# Side-chain swaps in a minibinder against a nucleotidyltransferase

The target was a nucleotidyltransferase from Alphaproteobacteria.

Target sequence: MPIPDFDARGLIPPVDIQNPAGPERSPYFATMSEVVQRFGTTPHRRSLLRNLISYRQLLARDGYEAGVQFIDGSFVENIELIGNRDPGDIDVFSLVRVPEKYVADFGLWENHGATYWMNEIINRALNKARFSLDTFALIVDDQAPIFDAMGDIMYWYGLFSHQRDTFHWKGFVALDVNAADDLAALQLLEGL

Starting binder: MRSIRRFLYLIANLLQFLDDDLDDDDDDDDDDDPRYNWIMRQTVRRLFRYLKRHPDASRERTRVIAKKYLKQEKRKWREKR

Modelled complex:
């Protein structure tokens, strides 16, 4: 699904204005290469995208390879024009399945996995300092109580789908957590 | 049959809130990263034992217990001095 151009507000449209009840709507699912081509328009944005790829590698290193990752914030806005500034960070929210190794051996999660989750994946202060990313993540599971999962998804959609301070409804982007395209995306970044 | 996935779902998803903004109290508290990590590890281990004993605990009940254990583990560290 292609990522729409910025509208007159400098925002991604949350729906197709010609068919607002239709399926072409936020979040817009894209490859990492498509995100690079669409948003890698300045040296600063390209630096943030390299950092996002590094964070995705942190997930993959511990076996987080299945799920959906949303990116948002002023990074998905035309903030250079409408705000006369660079985007400060990328807001990142990952919905990930637990790696099978932790299902098979909870002792491994207790002795390693929980610490990795806390210190690498969800540590906002560290990830802001090292990557300029504001990182959130949740485990998803098919057997989780449906109304808890529904509440989480509705909360995060609501939070991600508006511009800070103005509350203008906006679109944002979704990626596969699987990093299969990331090498191609890095090569593209290096050529820009 | 134990639901390891449910325990992982509950514990991992609560850690974000326990790590984030728990310091609304102004306690800069002399914890360097190693002490803070130990406090959190003890909290996680206690929470896991709680969930084994109470496998039907709701998410809200689990959050209340996690905050209680975190406060207790922070106090234990301070009192060791």
């Amino acid at each position: 699904m292609p990522i729409p151009d910025f509208d007159a507000r400098g925002l991604i449209p949350p729906v197709d204005i010609q068919n607002p009840a239709g399926p072409e709507r936020s979040p817009y699912f894209a490859t990492m290469s498509e995100v690079v081509q669409r948003f890698g328009t300045t040296p600063h944005r390209r630096s943030l995208l390299r950092n996002l790829i590094s964070y995705r590698q942190l997930l993959a290193r511990d076996g987080y390879e299945a799920g959906v990752q949303f990116i948002d914030g002023s990074f998905v806005e035309n903030i250079e024009l409408i705000g006369n500034r660079d985007p400060g960070d990328i807001d990142v929210f990952s919905l990930v399945r637990v790696p099978e190794k932790y299902v098979a051996d909870f002792g491994l999660w207790e002795n390693h996995g929980a610490t990795y989750w806390m210190n690498e994946i969800i540590n906002r202060a560290l990830n802001k300092a090292r990557f300029s990313l504001d990182t959130f993540a949740l485990i998803v599971d098919d057997q989780a109580p449906i109304f808890d999962a529904m509440g989480d998804i509705m909360y995060w959609y609501g939070l991600f789908s508006h511009q800070r301070d103005t509350f203008h409804w906006k679109g944002f982007v979704a990626l596969d957590v699987n990093a299969a395209d990331d090498l191609a995306a890095l090569q593209l970044l290096e050529g820009l | 049959m134990r639901s390891i996935r449910r325990f992982l779902y509950l514990i991992a998803n609560l850690l974000q809130f326990l790590d984030d903004d728990l310091d609304d109290d102004d306690d800069d508290d002399d914890d360097d990263d190693p002490r803070y990590n130990w406090i959190m590890r003890q909290t996680v281990r206690r929470l896991f034992r709680y969930l084994k004993r109470h496998p039907d605990a709701s998410r809200e009940r689990t959050r209340v217990i996690a905050k209680k254990y975190l406060k207790q583990e922070k106090r234990k560290w301070r009192e060791k001095r």

Every structure and binding effect described here is a computed prediction, and none was measured.

## Candidate 1: Asn13Tyr + Leu15Trp

Both swaps fell in the binder's first helix. Asn13 lay against the target's Leu138 and Ile139 and hydrogen-bonded to the Ile139 backbone, while Leu15 touched the target's Trp117 and Met118.

The modelled interface deteriorated sharply, and the starting design remained the incumbent. The candidate could not be placed reliably on the target. Crowding by the rings or loss of the hydrogen bond could be responsible, but the swaps could not be judged separately.

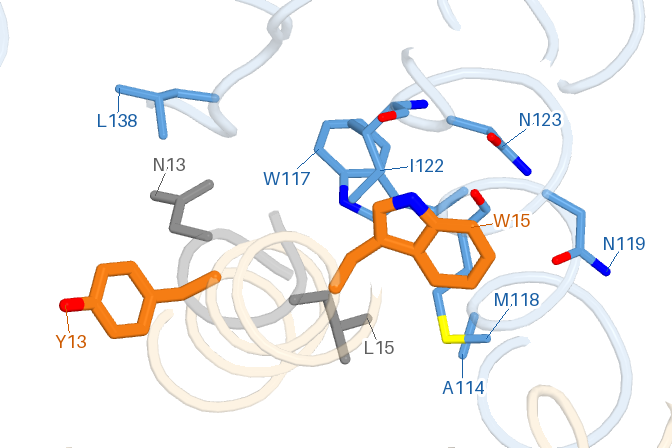
Asn13Tyr + Leu15Trp laid onto the earlier pose near the target's Trp117, Met118 and Leu138, with old side chains gray, new ones orange and target residues blue. Each close-up shows one of several predicted models, with close polar atoms joined by dashes; only those that persist from model to model count as bonds in the text.

## Candidate 2: Asn13Ile

This swap replaced only the binder's Asn13, whose amide reached the backbone of the target's strand at Ile139.

Binding was predicted to weaken greatly, and the swap was dropped. Again no trustworthy pose emerged. Isoleucine is close to asparagine in size but has no polar group, so the missing hydrogen bond was the likely cause.

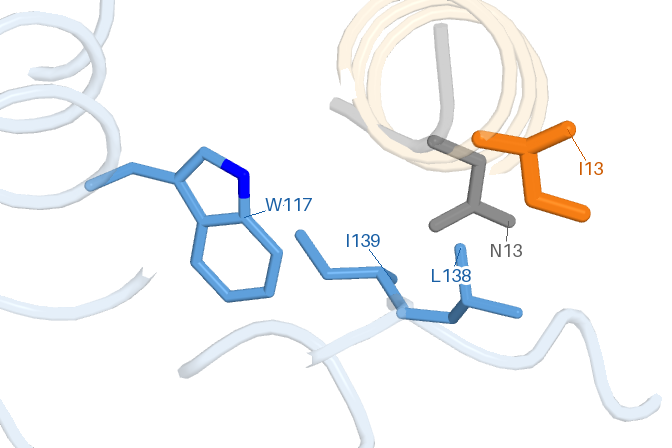
Asn13Ile beside the target's Trp117, Leu138 and Ile139.

## Candidate 3: Lys67Arg

Lys67, in the binder's third helix, made no lasting contact with the target.

The modelled interface was essentially unchanged, and the incumbent stayed. Arginine kept the charge and likewise found no partner.

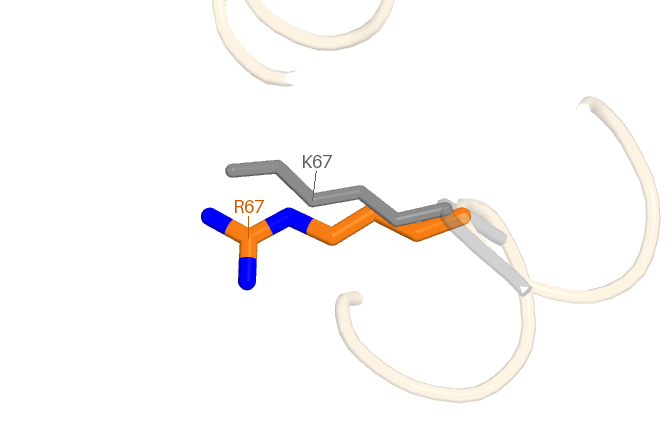
Lys67Arg, with no target residue near enough to draw.

## Candidate 4: Tyr9Arg

The binder's Tyr9, in the first helix, rested on the target's Ile139 and Ala144.

The candidate was predicted to bind better and became the incumbent. Arg9 kept those contacts and added a salt bridge to the target's Asp141, while the binder's Phe17 gained contact with the target's Phe136. Arginine probably suited this site because its hydrocarbon stem could cover nonpolar surface while its tip met the acidic loop.

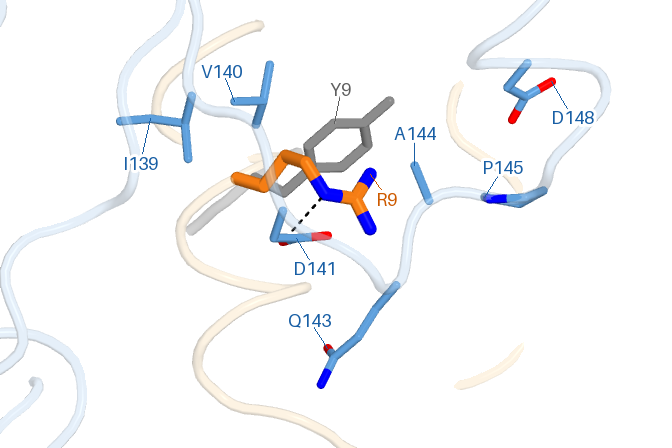
Tyr9Arg with the target's Ile139, Asp141 and Ala144.

## Candidate 5: Arg5Asn

One helical turn earlier, the binder's Arg5 formed a salt bridge with the target's Glu100 and touched Val103, though it also sat near the like-charged Arg97.

The swap was predicted to weaken binding and was not kept. Asn5 retained only the Val103 contact. The salt bridge was apparently worth more than any relief from repulsion.

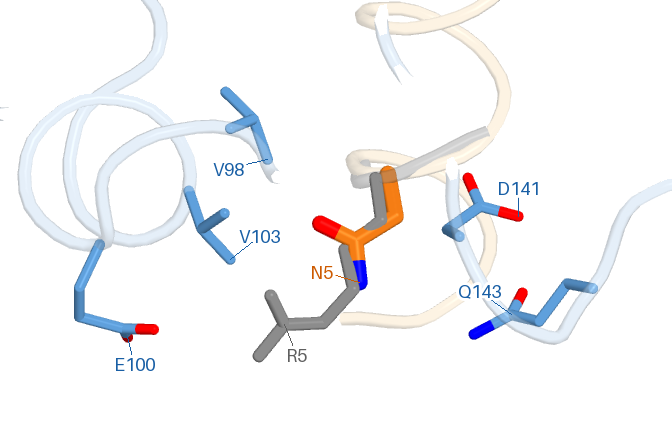
Arg5Asn near the target's Glu100 and Val103.

## Candidate 6: Arg2Lys + Phe7Met

Neither Arg2 nor Phe7, both early in the binder's first helix, touched the target consistently.

The modelled interface improved, and both swaps entered the incumbent. Neither new side chain made steady contact either, so the contacts left the gain unexplained.

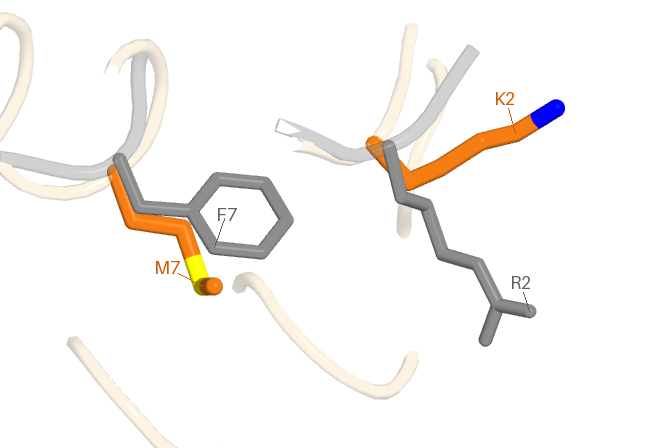
Arg2Lys + Phe7Met, with no target residue within drawing range.

## Candidate 7: Leu8Ile + Ala12His

The binder's Leu8 sat in a hydrophobic patch formed by the target's Val98, Tyr102, Val103, Phe106 and Trp109. Ala12 lay against the target's Trp109 and Trp117, with a backbone hydrogen bond to the latter.

Predicted binding hardly moved, so the incumbent stood. Ile8 lost Tyr102 and Val103. His12 hydrogen-bonded to Trp109 in place of Trp117, still touched both, and reached the target's Ala114. Gains and losses may have cancelled.

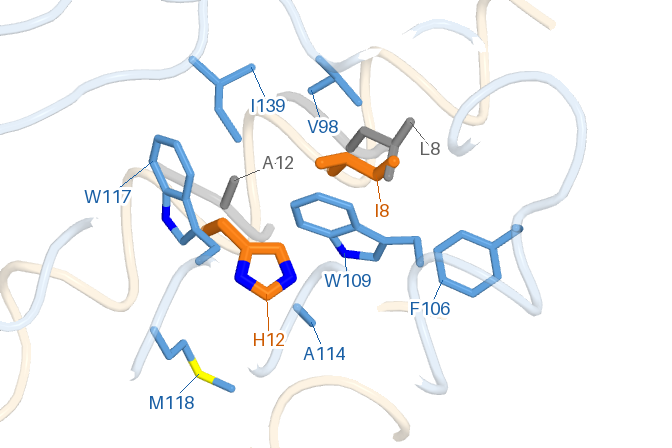
Leu8Ile + Ala12His among the target's Val98, Phe106, Trp109 and Trp117.

## Candidate 8: Leu15His + Arg41Val

The binder's Leu15 covered the target's Trp117 and Met118, whereas Arg41, in the second helix, only grazed the target's Glu110 and Thr115.

This pair was predicted to bind worse and was set aside. His15 contacted the target's Ile122 and Phe136 instead and hydrogen-bonded to the Ala137 backbone, while the binder's Gln16 lost Ile122. Val41 had no steady partner. Giving up leucine's hydrophobic packing was a plausible cost, although Arg41Val may have contributed.

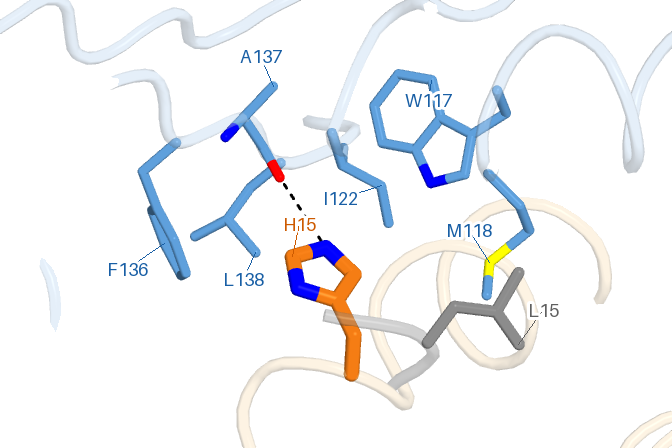
Leu15His with the target's Trp117, Met118, Ile122, Phe136 and Ala137.

## Candidate 9: Asn37Lys + Arg59Gln

Asn37, in the binder's second helix, brushed the target's Asn119. Arg59, in the third, formed salt bridges with the target's Asp148 and Asp152.

The modelled interface deteriorated badly, and neither swap was retained. Lys37 reached the target's Thr115, but Gln59 scarcely met Asp148. A neutral amide cannot balance neighbouring carboxylates, which made position 59 the likelier source of the loss.

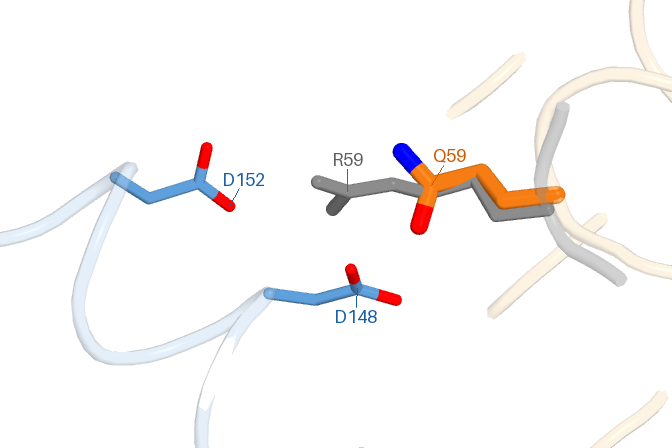
Arg59Gln opposite the target's Asp148 and Asp152.

## Candidate 10: Arg9Phe + Arg59Tyr

Aromatic rings replaced the binder's Arg9, paired with the target's Asp141, and Arg59, paired with Asp148 and Asp152.

The candidate was predicted to bind far worse, leaving the incumbent in place. No dependable pose was found. Removing both charges from this acidic stretch probably explained it, though the share of each was unknown.

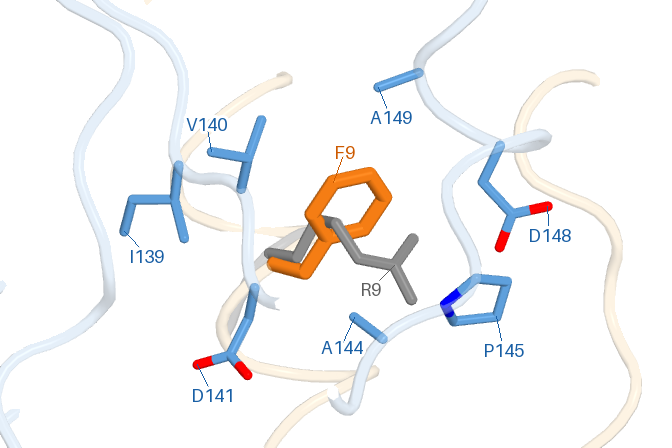
Arg9Phe near the target's Ile139, Asp141 and Ala144.

## Candidate 11: Gln16Met + Phe48Val

The binder's Gln16, in the first helix, touched the target's Ile122 and Phe136. Phe48, in the second, leaned on the target's Phe106.

Together the swaps were predicted to strengthen binding, and both were carried forward. Met16 extended its contacts to the target's Ala137 and Leu138, and Val48 kept Phe106. The binder's Met7 now reached Phe106, and its Ile11 and Val44 met the target's Trp109, which Ala12 left. Methionine may have suited its nonpolar surroundings, and the smaller valine may have let neighbours settle closer, but neither was tested alone.

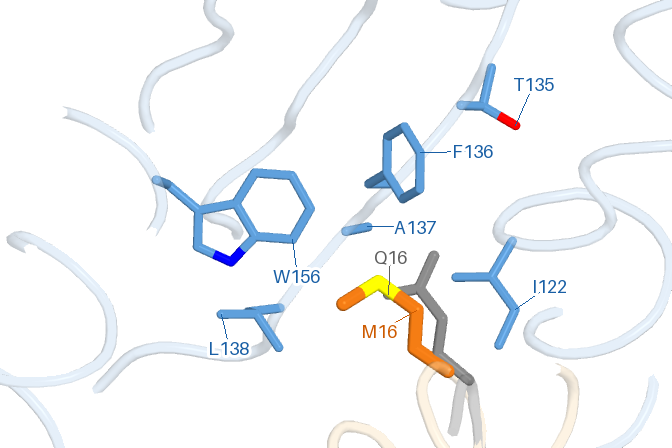
Gln16Met beside the target's Ile122, Phe136, Ala137 and Leu138.

## Candidate 12: Ile4Glu

Ile4, near the start of the binder's first helix, touched the target's Val103 and Phe106.

The modelled interface fared about the same, and isoleucine stayed. Glu4 kept only Phe106, and the binder's Arg5 lost its salt bridge to the target's Glu100. A new salt bridge between the binder's Asp20 and the target's Arg124 may have compensated.

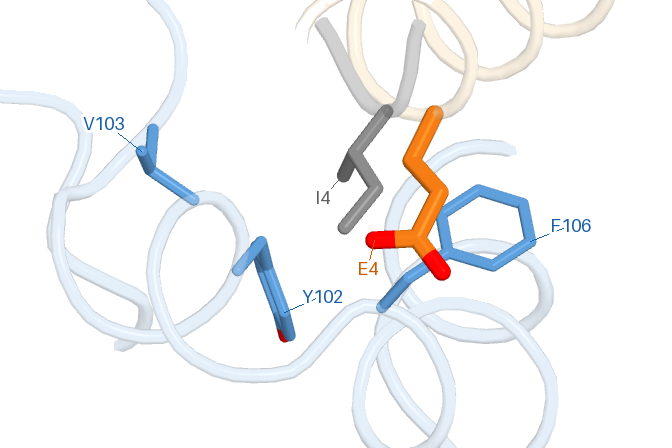
Ile4Glu by the target's Tyr102, Val103 and Phe106.

## Candidate 13: Lys2Arg

This swap restored the starting residue in place of the binder's Lys2, which had no steady target contact.

Predicted binding was effectively unaltered, and lysine was retained, although Arg2 did touch the target's Gln143. That indifference hinted that Phe7Met had mattered more in candidate 6, though the surrounding sequence had since changed.

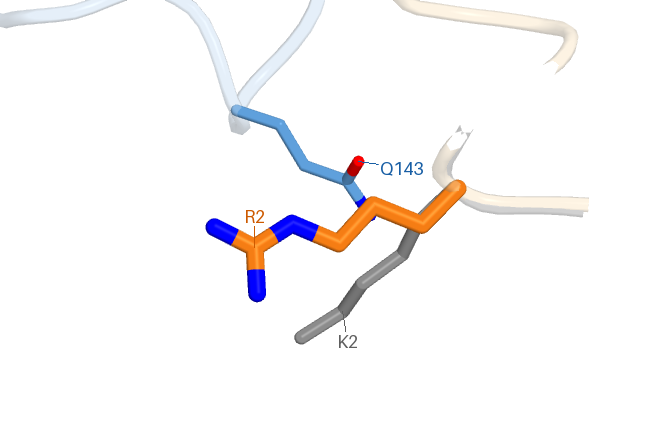
Lys2Arg next to the target's Gln143.

## Candidate 14: Lys2Gln + Asn13Leu

The binder's Lys2 stood clear of the target, while Asn13 still hydrogen-bonded to the backbone of the target's Ile139.

A large loss of binding was predicted, and the incumbent held. As with tyrosine and isoleucine at position 13, the pose became unreliable. Loss of the amide was the common thread, though Lys2Gln was not examined separately.

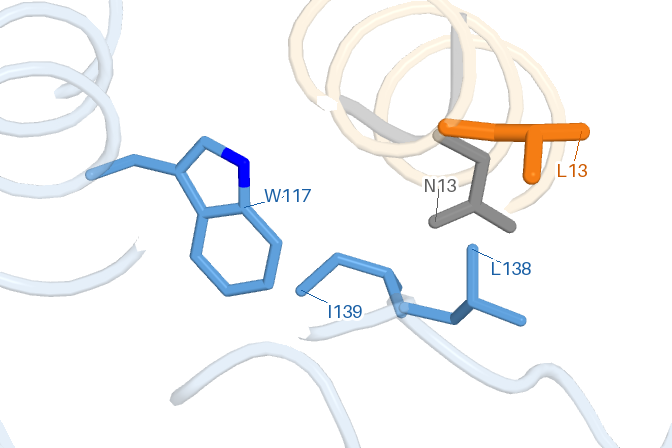
Asn13Leu with the target's Trp117, Leu138 and Ile139.

## Candidate 15: Arg41Leu + Arg59Asn

The binder's Arg41 made only glancing contact with the target's Thr115. Arg59 bridged the target's Asp148 and Asp152 and also hydrogen-bonded to the Asp148 backbone.

The modelled interface deteriorated severely, and the pair was discarded. Leu41 reached the target's Met118 and contacts along the binder's first helix shifted, but Asn59 was left just skimming Asp148. Every replacement of Arg59 had accompanied a large loss, suggesting that its charge and reach mattered, although each came with another swap.

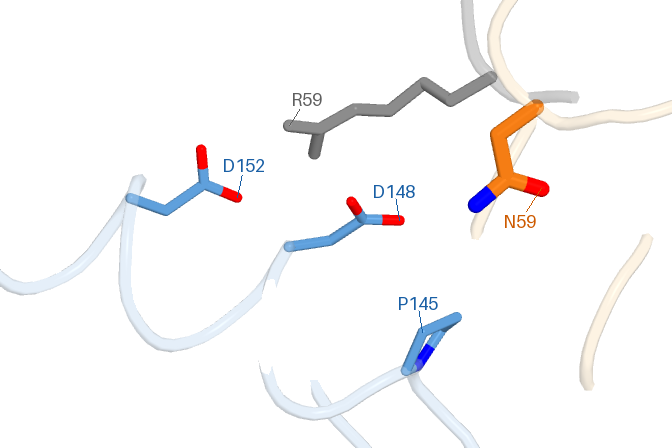
Arg59Asn facing the target's Asp148 and Asp152.

## Candidate 16: Leu8Ile

In the incumbent, the binder's Leu8 nestled among the target's Val98, Tyr102, Phe106 and Trp109.

The swap was predicted to strengthen binding and was adopted. Ile8 touched the same residues, so the contacts offered no explanation, though its branching may have fitted the patch more snugly. Its neutral showing in candidate 7 had come alongside Ala12His and before the swaps at positions 16 and 48.

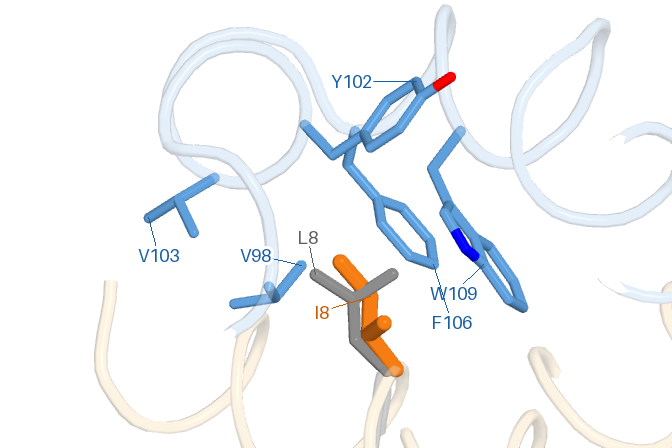
Leu8Ile among the target's Val98, Tyr102, Phe106 and Trp109.

## The final design and what the target favors

Candidate 16 was the best overall, carrying Arg2Lys + Phe7Met + Leu8Ile + Tyr9Arg + Gln16Met + Phe48Val. It was predicted to bind far better than the starting design, with a confidently modelled interface.

Final binder: MKSIRRMIRLIANLLMFLDDDLDDDDDDDDDDDPRYNWIMRQTVRRLVRYLKRHPDASRERTRVIAKKYLKQEKRKWREKR

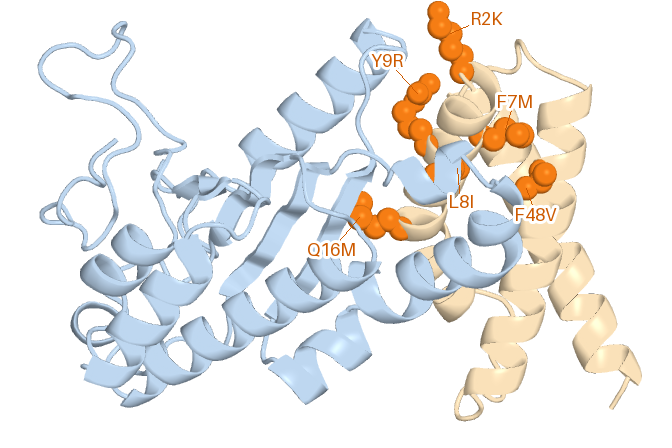
The whole final complex, with the target pale blue, the binder pale orange and side chains that differ from the start as orange spheres.

The predictions favored a first helix that laid nonpolar side chains along the target's hydrophobic surface: Ile8 against the target's Phe106 and Trp109, Leu15 against Trp117, and Met16 against Ile122 and the strand around Phe136. From the second helix, the binder's Val44 and Val48 helped cover Trp109 and Phe106. Binder positions 2, 4 and 67 tolerated the single swaps tried.

Among polar contacts, the predictions favored asparagine at binder position 13 to meet the target's Ile139 backbone, and arginines facing its acids: Arg5 for Glu100, Arg9 for Asp141, and Arg59 for Asp148 and Asp152. They argued against hydrophobic or aromatic residues at position 13, against neutral replacements for those arginines and, less firmly, against histidine or tryptophan at position 15.